The target is the phage gp6-like head-tail connector protein from the Bacillus cereus group.

Target sequence: MSEMLEQVKGYLRIDGSEDDMNLTLLLDSAKEYFLNAGVPEKEKSALYRLSVMIYVALQYDPDSYRKLERSLQSNIIQMKYEGEAS

Starting minibinder sequence: SKKEKEKEKEKQKEKLKFKEGYLAAKKIIEEAGGDDDEAKDEALEVFLQYLLSVLTNPLVSFSESELNSMFSIYMAFARGFPDDAAVERFVAQ

Predicted complex (target, then binder):
């Protein structure tokens, strides 16, 4: 969790700890969002980690990252397919 | 060993595929004149498809540093900040 927090802050170019609680809540929200979409938590999956970061970016700064919405939906479909293909 | 050389060769191929996706995405934007929102959306989708292919290849395992490089380049591209130097550094590693 704190490792992903620092990575997200780096990608979003956030300095300091002012938003740490808000970002932690968004990271938790991402897990719930993906669970509700049928994608279980896979912290070691590169695709899952990328998808979490896209979700947080979209919530935190939608004006800058709006173009990633389609990428997020494509990733969810891919992760659901991998789970259902087992 | 032979297995280690083969793994490095496969990883280098995937790094070049990542660069191919980056360059293809840039070309889409360049051909549209640089200011077309629909072209930017298409370019990002093209880059994503290459990225997905690279990230889901079961024969290749990237280090944390390599993953962070690819994610950083992709996220910067999405914000309108292509970074040729970062891509060249990633492939050269």
């Amino acid at each position: 969790m704190s490792e992903m927090l620092e990575q997200v802050k780096g990608y979003l170019r956030i300095d300091g700890s002012e938003d740490d609680m808000n970002l932690t809540l968004l990271l938790d929200s991402a897990k719930e969002y993906f669970l509700n979409a049928g994608v279980p938590e896979k912290e070691k999956s590169a695709l899952y980690r990328l998808s979490v970061m896209i979700y947080v970016a979209l919530q935190y700064d939608p004006d800058s990252y709006r173009k990633l919405e389609r990428s997020l939906q494509s990733n969810i479909i891919q992760m659901k397919y991998e789970g259902e293909a087992s | 060993s032979k297995k280690e050389k083969e793994k490095e060769k496969e990883k280098q191929k995937e790094k070049l595929k990542f660069k191919e996706g980056y360059l293809a995405a840039k070309k889409i934007i360049e051909e549209a004149g640089g200011d077309d929102d629909e072209a930017k959306d298409e370019a990002l989708e093209v880059f994503l498809q290459y990225l997905l292919s690279v990230l889901t290849n079961p024969l290749v395992s990237f280090s944390e540093s390599e993953l962070n490089s690819m994610f950083s380049i992709y996220m910067a591209f999405a914000r309108g900040f292509p970074d040729d130097a970062a891509v060249e550094r990633f492939v050269a590693q």

All structures and effects described here are computational predictions, and no binding has been measured.

## Design 1

The starting design is the first incumbent, the best variant so far. The first mutation is phenylalanine 71 to asparagine, in binder helix 3. The incumbent cannot be placed reliably on the target, so its contacts are unknown. When this mutation is introduced, predicted binding is weakened. The variant has no reliable placement either, and it is set aside.

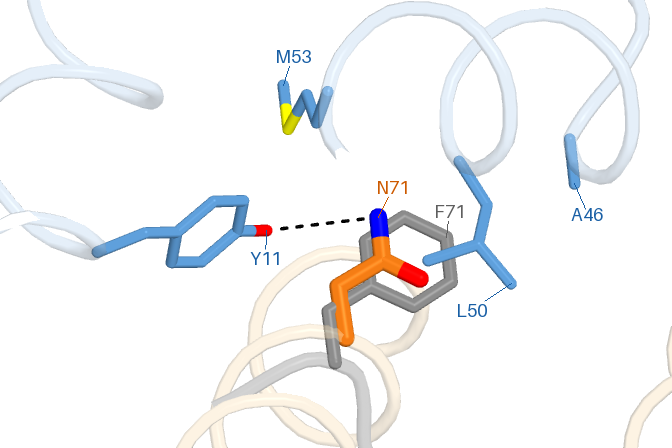
Binder phenylalanine 71 (gray) to asparagine (orange), with target Tyr11, Ala46, Leu50 and Met53 in blue. Here and below, any dashes link polar atoms that lie close in one sampled model; the text counts only contacts that most of the models share.

## Design 2

Binder Arg79, also in helix 3, has no assignable partners. With arginine 79 to tryptophan, modelled binding weakens. A bulky aromatic ring replaces a flexible cation, but the complex is too uncertain to show why this hurts.

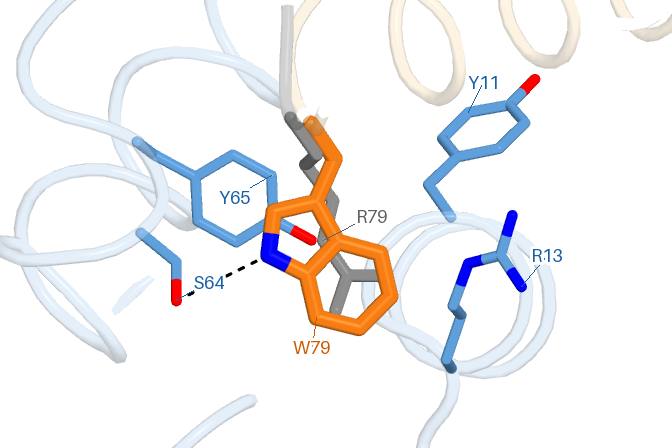
Arginine 79 to tryptophan, with target Tyr11, Arg13, Ser64 and Tyr65.

## Design 3

Binder Phe71, its contacts still unknown, is varied again. Change phenylalanine 71 to methionine and the design ends up a weaker predicted binder. No dependable binding mode emerges, although the result hints that hydrophobicity alone cannot replace the ring.

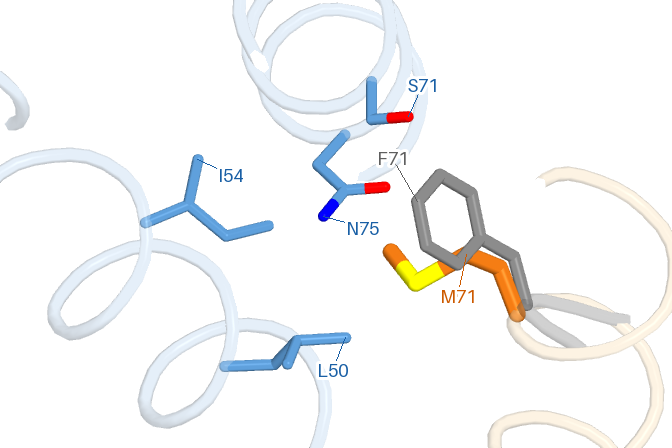
Phenylalanine 71 to methionine, with the incumbent overlaid on the variant's pose beside target Leu50, Ile54, Ser71 and Asn75.

## Design 4

Leu44 lies in binder helix 2, with undetermined contacts. In the leucine 44 to glutamine variant, computed recognition of the target is poorer. The side chain becomes polar at a similar size, but no trustworthy interface is available to explain the loss.

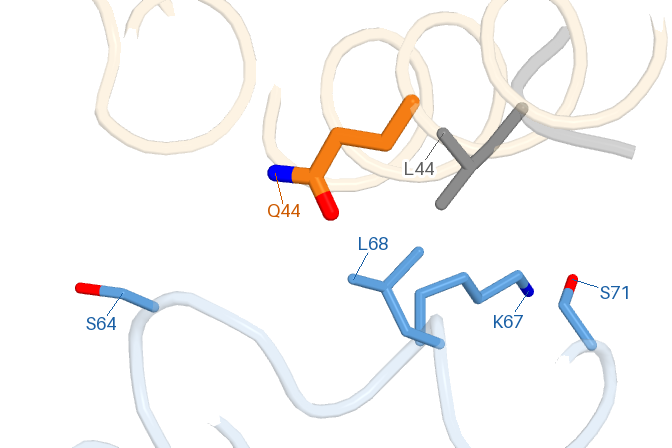
Leucine 44 to glutamine, with target Ser64, Lys67, Leu68 and Ser71.

## Design 5

The same binder position is mutated from leucine 44 to glycine. When this is introduced into the incumbent, predicted binding is weakened. Placement remains uncertain. Glycine tends to destabilize helices, but the loss of a hydrophobic side chain would account for both replacements tried here.

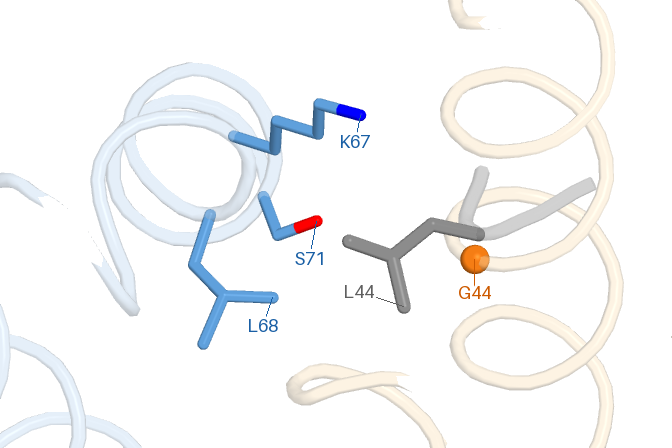
Leucine 44 to glycine, with target Lys67, Leu68 and Ser71.

## Design 6

Binder Leu55 sits further along helix 2, its partners unresolved. With leucine 55 to glutamine, binding is expected to weaken. The variant also lacks a well-defined position on the target, leaving the cause open.

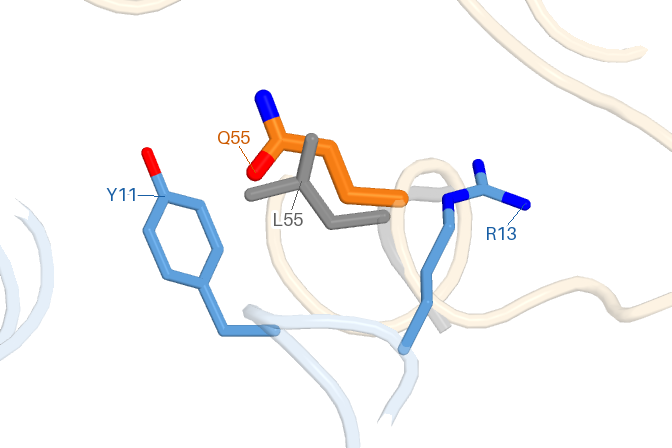
Leucine 55 to glutamine, with the incumbent overlaid on the variant's pose beside target Tyr11 and Arg13.

## Design 7

Two residues of binder helix 2, neither with known contacts, change together. Introduce aspartate 41 to serine and threonine 56 to arginine, and the design is predicted to bind much like the incumbent. Ser41 grazes target Lys67, and Arg56 brushes target Gln78 and Glu82. These contacts are probably too marginal to help, and neither mutation is kept.

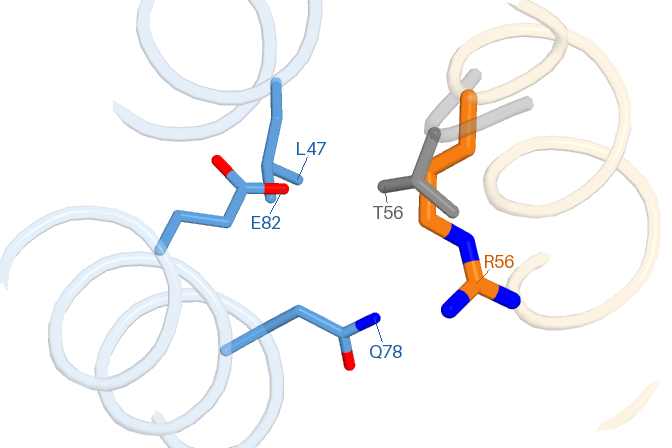
Threonine 56 to arginine, with target Leu47, Gln78 and Glu82.

## Design 8

This design pairs lysine 40 to glutamate in binder helix 2 with alanine 78 to glutamine in helix 3. Neither original residue has assignable contacts. In this variant, modelled recognition of the target is poorer. The complex is unresolved, and the loss cannot be assigned to either mutation alone.

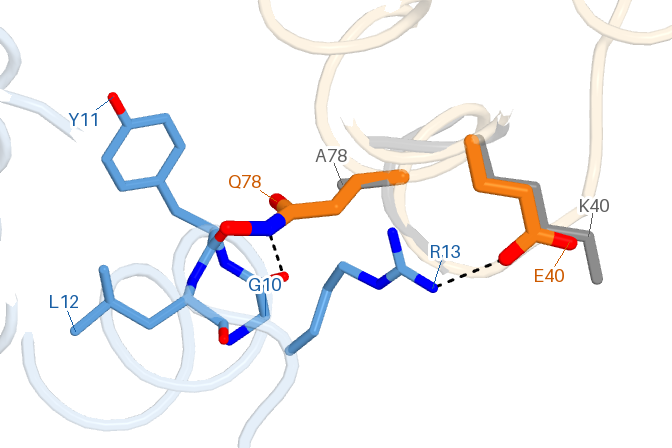
Alanine 78 to glutamine and lysine 40 to glutamate, with the incumbent overlaid on the variant's pose beside target Gly10, Tyr11, Leu12 and Arg13.

## Design 9

Leu52, in binder helix 2, likewise has no defined partners. When leucine 52 to valine is introduced, predicted binding is greatly improved. The binder now takes a defined position, with Val52 resting against target Leu47 and Gln78. The shorter, branched side chain may fit where leucine cannot, letting the helix settle against the target. This variant becomes the incumbent.

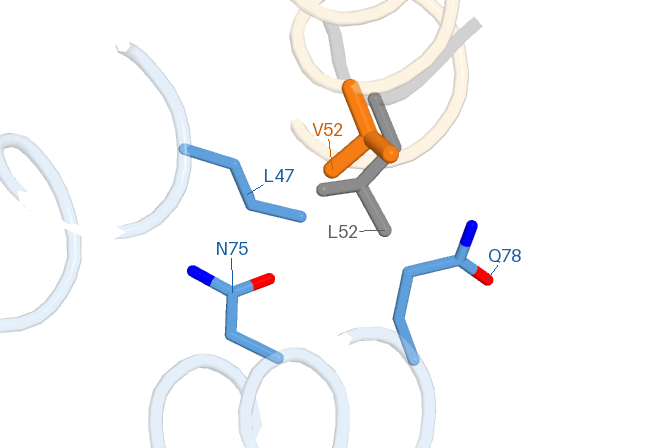
Leucine 52 to valine, with target Leu47, Asn75 and Gln78.

## Design 10

In the new incumbent, binder Lys40 lies against target Lys67. With lysine 40 to glutamate, computed binding holds steady. Glu40 keeps the contact and adds a salt bridge to the same lysine, whose benefit may be offset by the cost of desolvating the charges. The mutation is not carried forward.

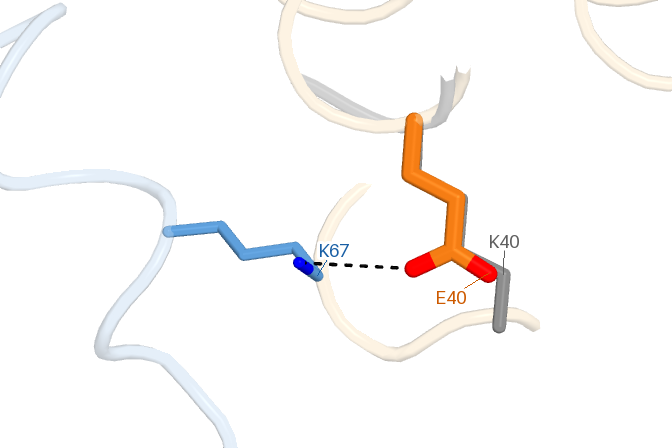
Lysine 40 to glutamate, with target Lys67.

## Design 11

Asp37, in binder helix 2, forms a salt bridge with target Lys67. Change aspartate 37 to asparagine and the design ends up a weaker predicted binder. Asn37 only skims that lysine. Because the two side chains are similar in shape, the lost charge is the likely cause.

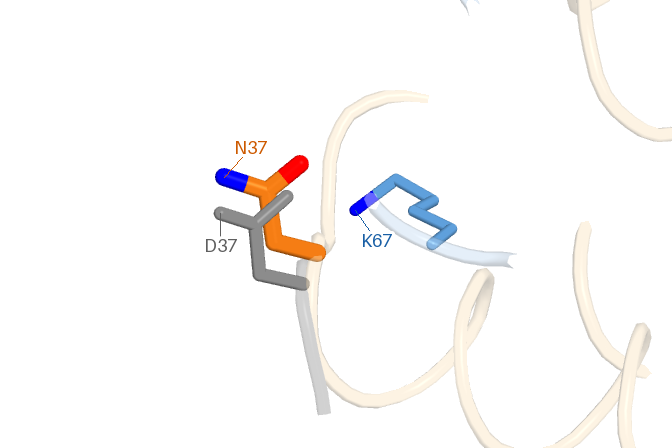
Aspartate 37 to asparagine, with target Lys67.

## Design 12

Binder Phe71 now nestles against target Tyr11, Arg49 and Leu50. In the phenylalanine 71 to lysine variant, predicted recognition is far poorer. The binder can no longer be placed reliably. A positive charge probably suits neither the nonpolar surface nor target Arg49, and the earlier losses with asparagine and methionine also fit a preference for the aromatic ring.

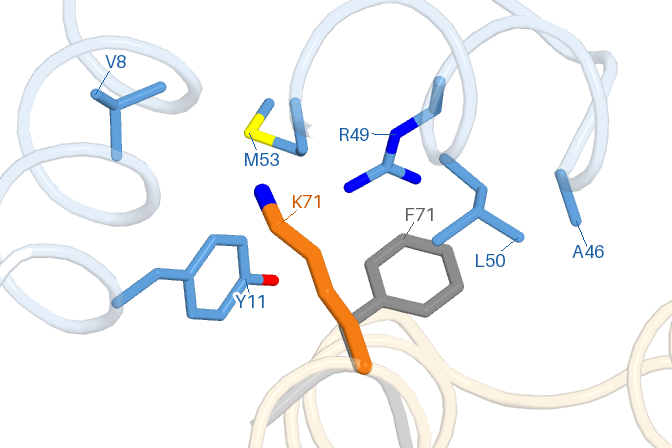
Phenylalanine 71 to lysine, overlaid on the incumbent's pose beside target Tyr11, Arg49, Leu50 and Met53.

## Design 13

Ala78, in binder helix 3, contacts target Leu68. When alanine 78 to arginine is introduced, modelled binding is severely weakened. The defined binding mode is lost, plausibly because a long, charged side chain cannot fit the space of a methyl group. Crowding could also explain design 8, although glutamine was not tested alone.

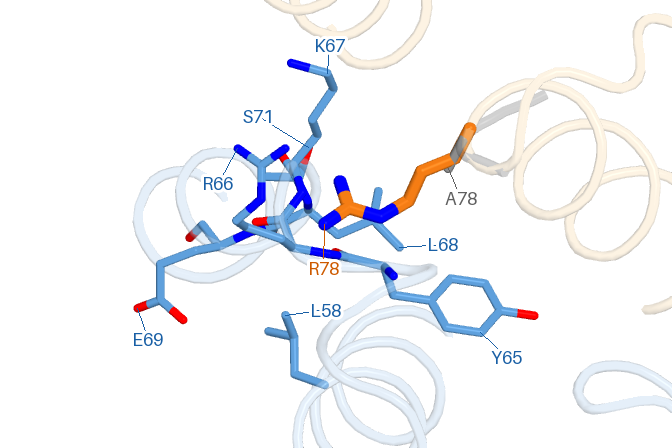
Alanine 78 to arginine, overlaid on the incumbent's pose beside target Leu58, Tyr65, Lys67 and Leu68.

## Design 14

Binder Glu45 in helix 2 scarcely reaches target Arg70, while binder Met75 in helix 3 lies against target Met53, Tyr65 and Leu68. With glutamate 45 to phenylalanine and methionine 75 to phenylalanine, predicted binding improves.

Phe45 rests on target Arg70 and Ser74. Phe75 keeps the methionine's partners and adds target Tyr11, Leu12, Leu50 and Ile54, suggesting a better-filled hydrophobic pocket. Elsewhere, binder Glu42 gains a salt bridge to target Arg70. Binder Asp37 and Asp41 lose theirs to target Lys67, with Asp41 packing against it instead, and binder Ser72 loses contact with target Tyr11. Neither mutation can be credited alone, and both enter the incumbent.

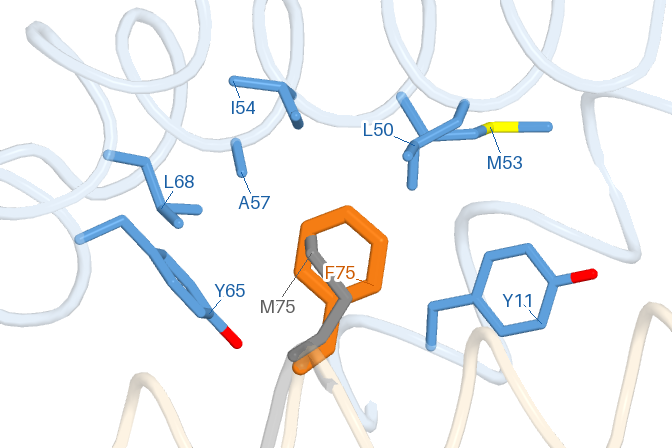
Methionine 75 to phenylalanine, with target Tyr11, Leu50, Met53, Ile54, Ala57, Tyr65 and Leu68.

## Design 15

Binder Phe45 contacts target Arg70 and Ser74. Change phenylalanine 45 to leucine and the design is expected to bind about as well as the incumbent. Leu45 retains only target Arg70, and binder Leu48 gains contact with target Asn75. Binder Asp41 loses its packing on target Lys67, and binder Glu42 its salt bridge. An aromatic ring appears dispensable here, but the incumbent keeps Phe45.

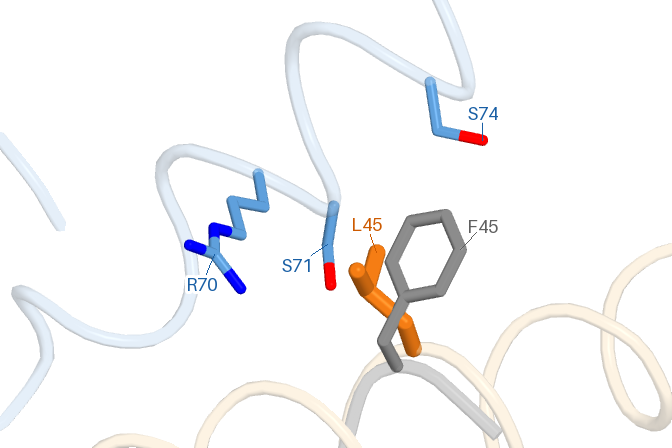
Phenylalanine 45 to leucine, with target Arg70, Ser71 and Ser74.

## Design 16

Binder Phe75 occupies the hydrophobic pocket. Binder Arg79 hydrogen-bonds to the backbone of target Tyr11 and to target Tyr65, against which it also packs, while lying near the like charge of target Arg13. In the variant combining phenylalanine 75 to leucine with arginine 79 to methionine, computed recognition is far poorer.

Leu75 reaches only target Tyr11, and Met79 stays on target Tyr65 without either hydrogen bond. Binder Ser72 replaces binder Asn68 in packing against target Tyr11. An underfilled pocket and lost hydrogen bonds probably outweigh any relief of charge repulsion, though the two mutations' effects cannot be separated.

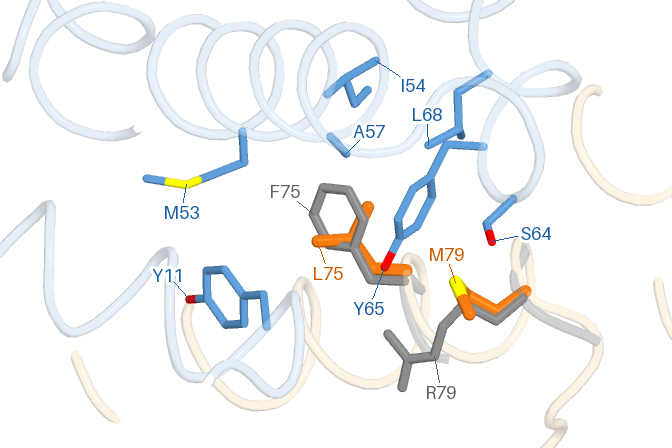
Phenylalanine 75 to leucine and arginine 79 to methionine, with target Tyr11, Met53, Ile54, Tyr65 and Leu68.

## Design 17

Leu48, in binder helix 2, sits against target Ser71. When leucine 48 to histidine is introduced, predicted binding is improved. His48 keeps that packing and hydrogen-bonds to target Ser71 and Asn75, likely satisfying polar groups that leucine could not. Binder Phe45 also gains contact with target Ser71, while binder Leu67 loses contact with target Ala46. The mutation is kept.

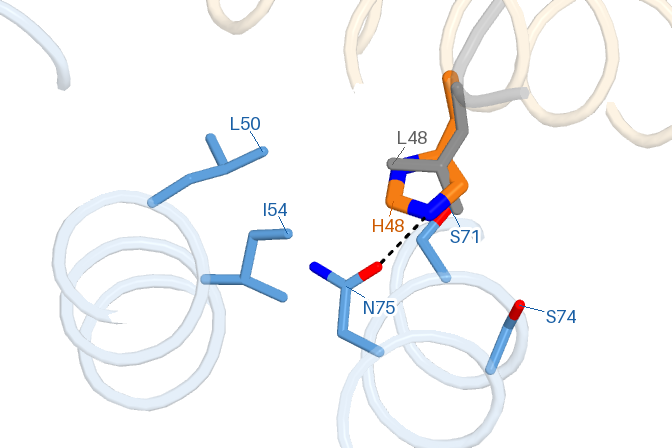
Leucine 48 to histidine, with target Leu50, Ile54, Ser71, Ser74 and Asn75.

## What the predictions favor

Design 17 ranks highest and is predicted to bind far better than the start. It carries glutamate 45 to phenylalanine, leucine 48 to histidine, leucine 52 to valine and methionine 75 to phenylalanine.

Final sequence: SKKEKEKEKEKQKEKLKFKEGYLAAKKIIEEAGGDDDEAKDEALFVFHQYLVSVLTNPLVSFSESELNSMFSIYFAFARGFPDDAAVERFVAQ

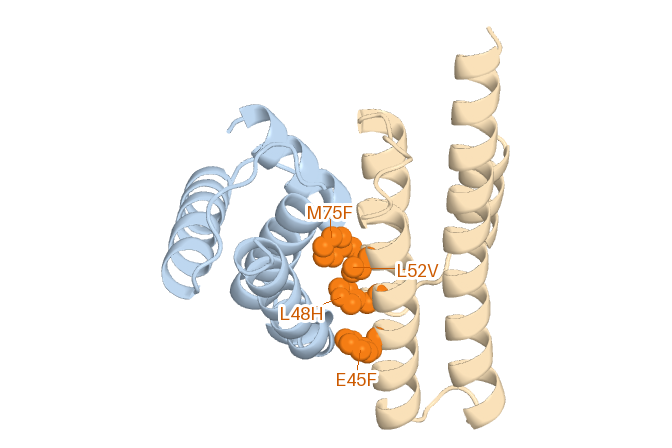
The final complex, with the target in pale blue, the binder in pale orange and side chains that differ from the start as orange spheres.

The predictions favor an aromatic core on binder helix 3, where Phe71, Tyr74 and Phe75 cover the surface around target Tyr11, Leu50, Ile54 and Leu68. Compact side chains suit two other sites: binder Val52 against target Leu47, and binder Ala78 against target Tyr65 and Leu68. Binder Leu44, Leu51 and Leu55 extend the nonpolar face, and position 45 accepts phenylalanine or leucine.

Around this core, the favored design matches polar groups with hydrogen-bonding partners, notably binder His48 with target Ser71 and Asn75, and binder Arg79 with target Tyr11 and Tyr65. Binder Glu42 and Glu64 pair with target Arg70 and Arg49, respectively, although an added salt bridge does not necessarily improve predicted binding.

On the binder, the predictions argue against leucine at 52, a long charged residue at 78, loss of the ring at 71, glutamine or glycine at 44, and glutamine at 55. They also disfavor tryptophan at 79, shrinking Phe75 while removing Arg79, and neutralizing Asp37 where it pairs with target Lys67.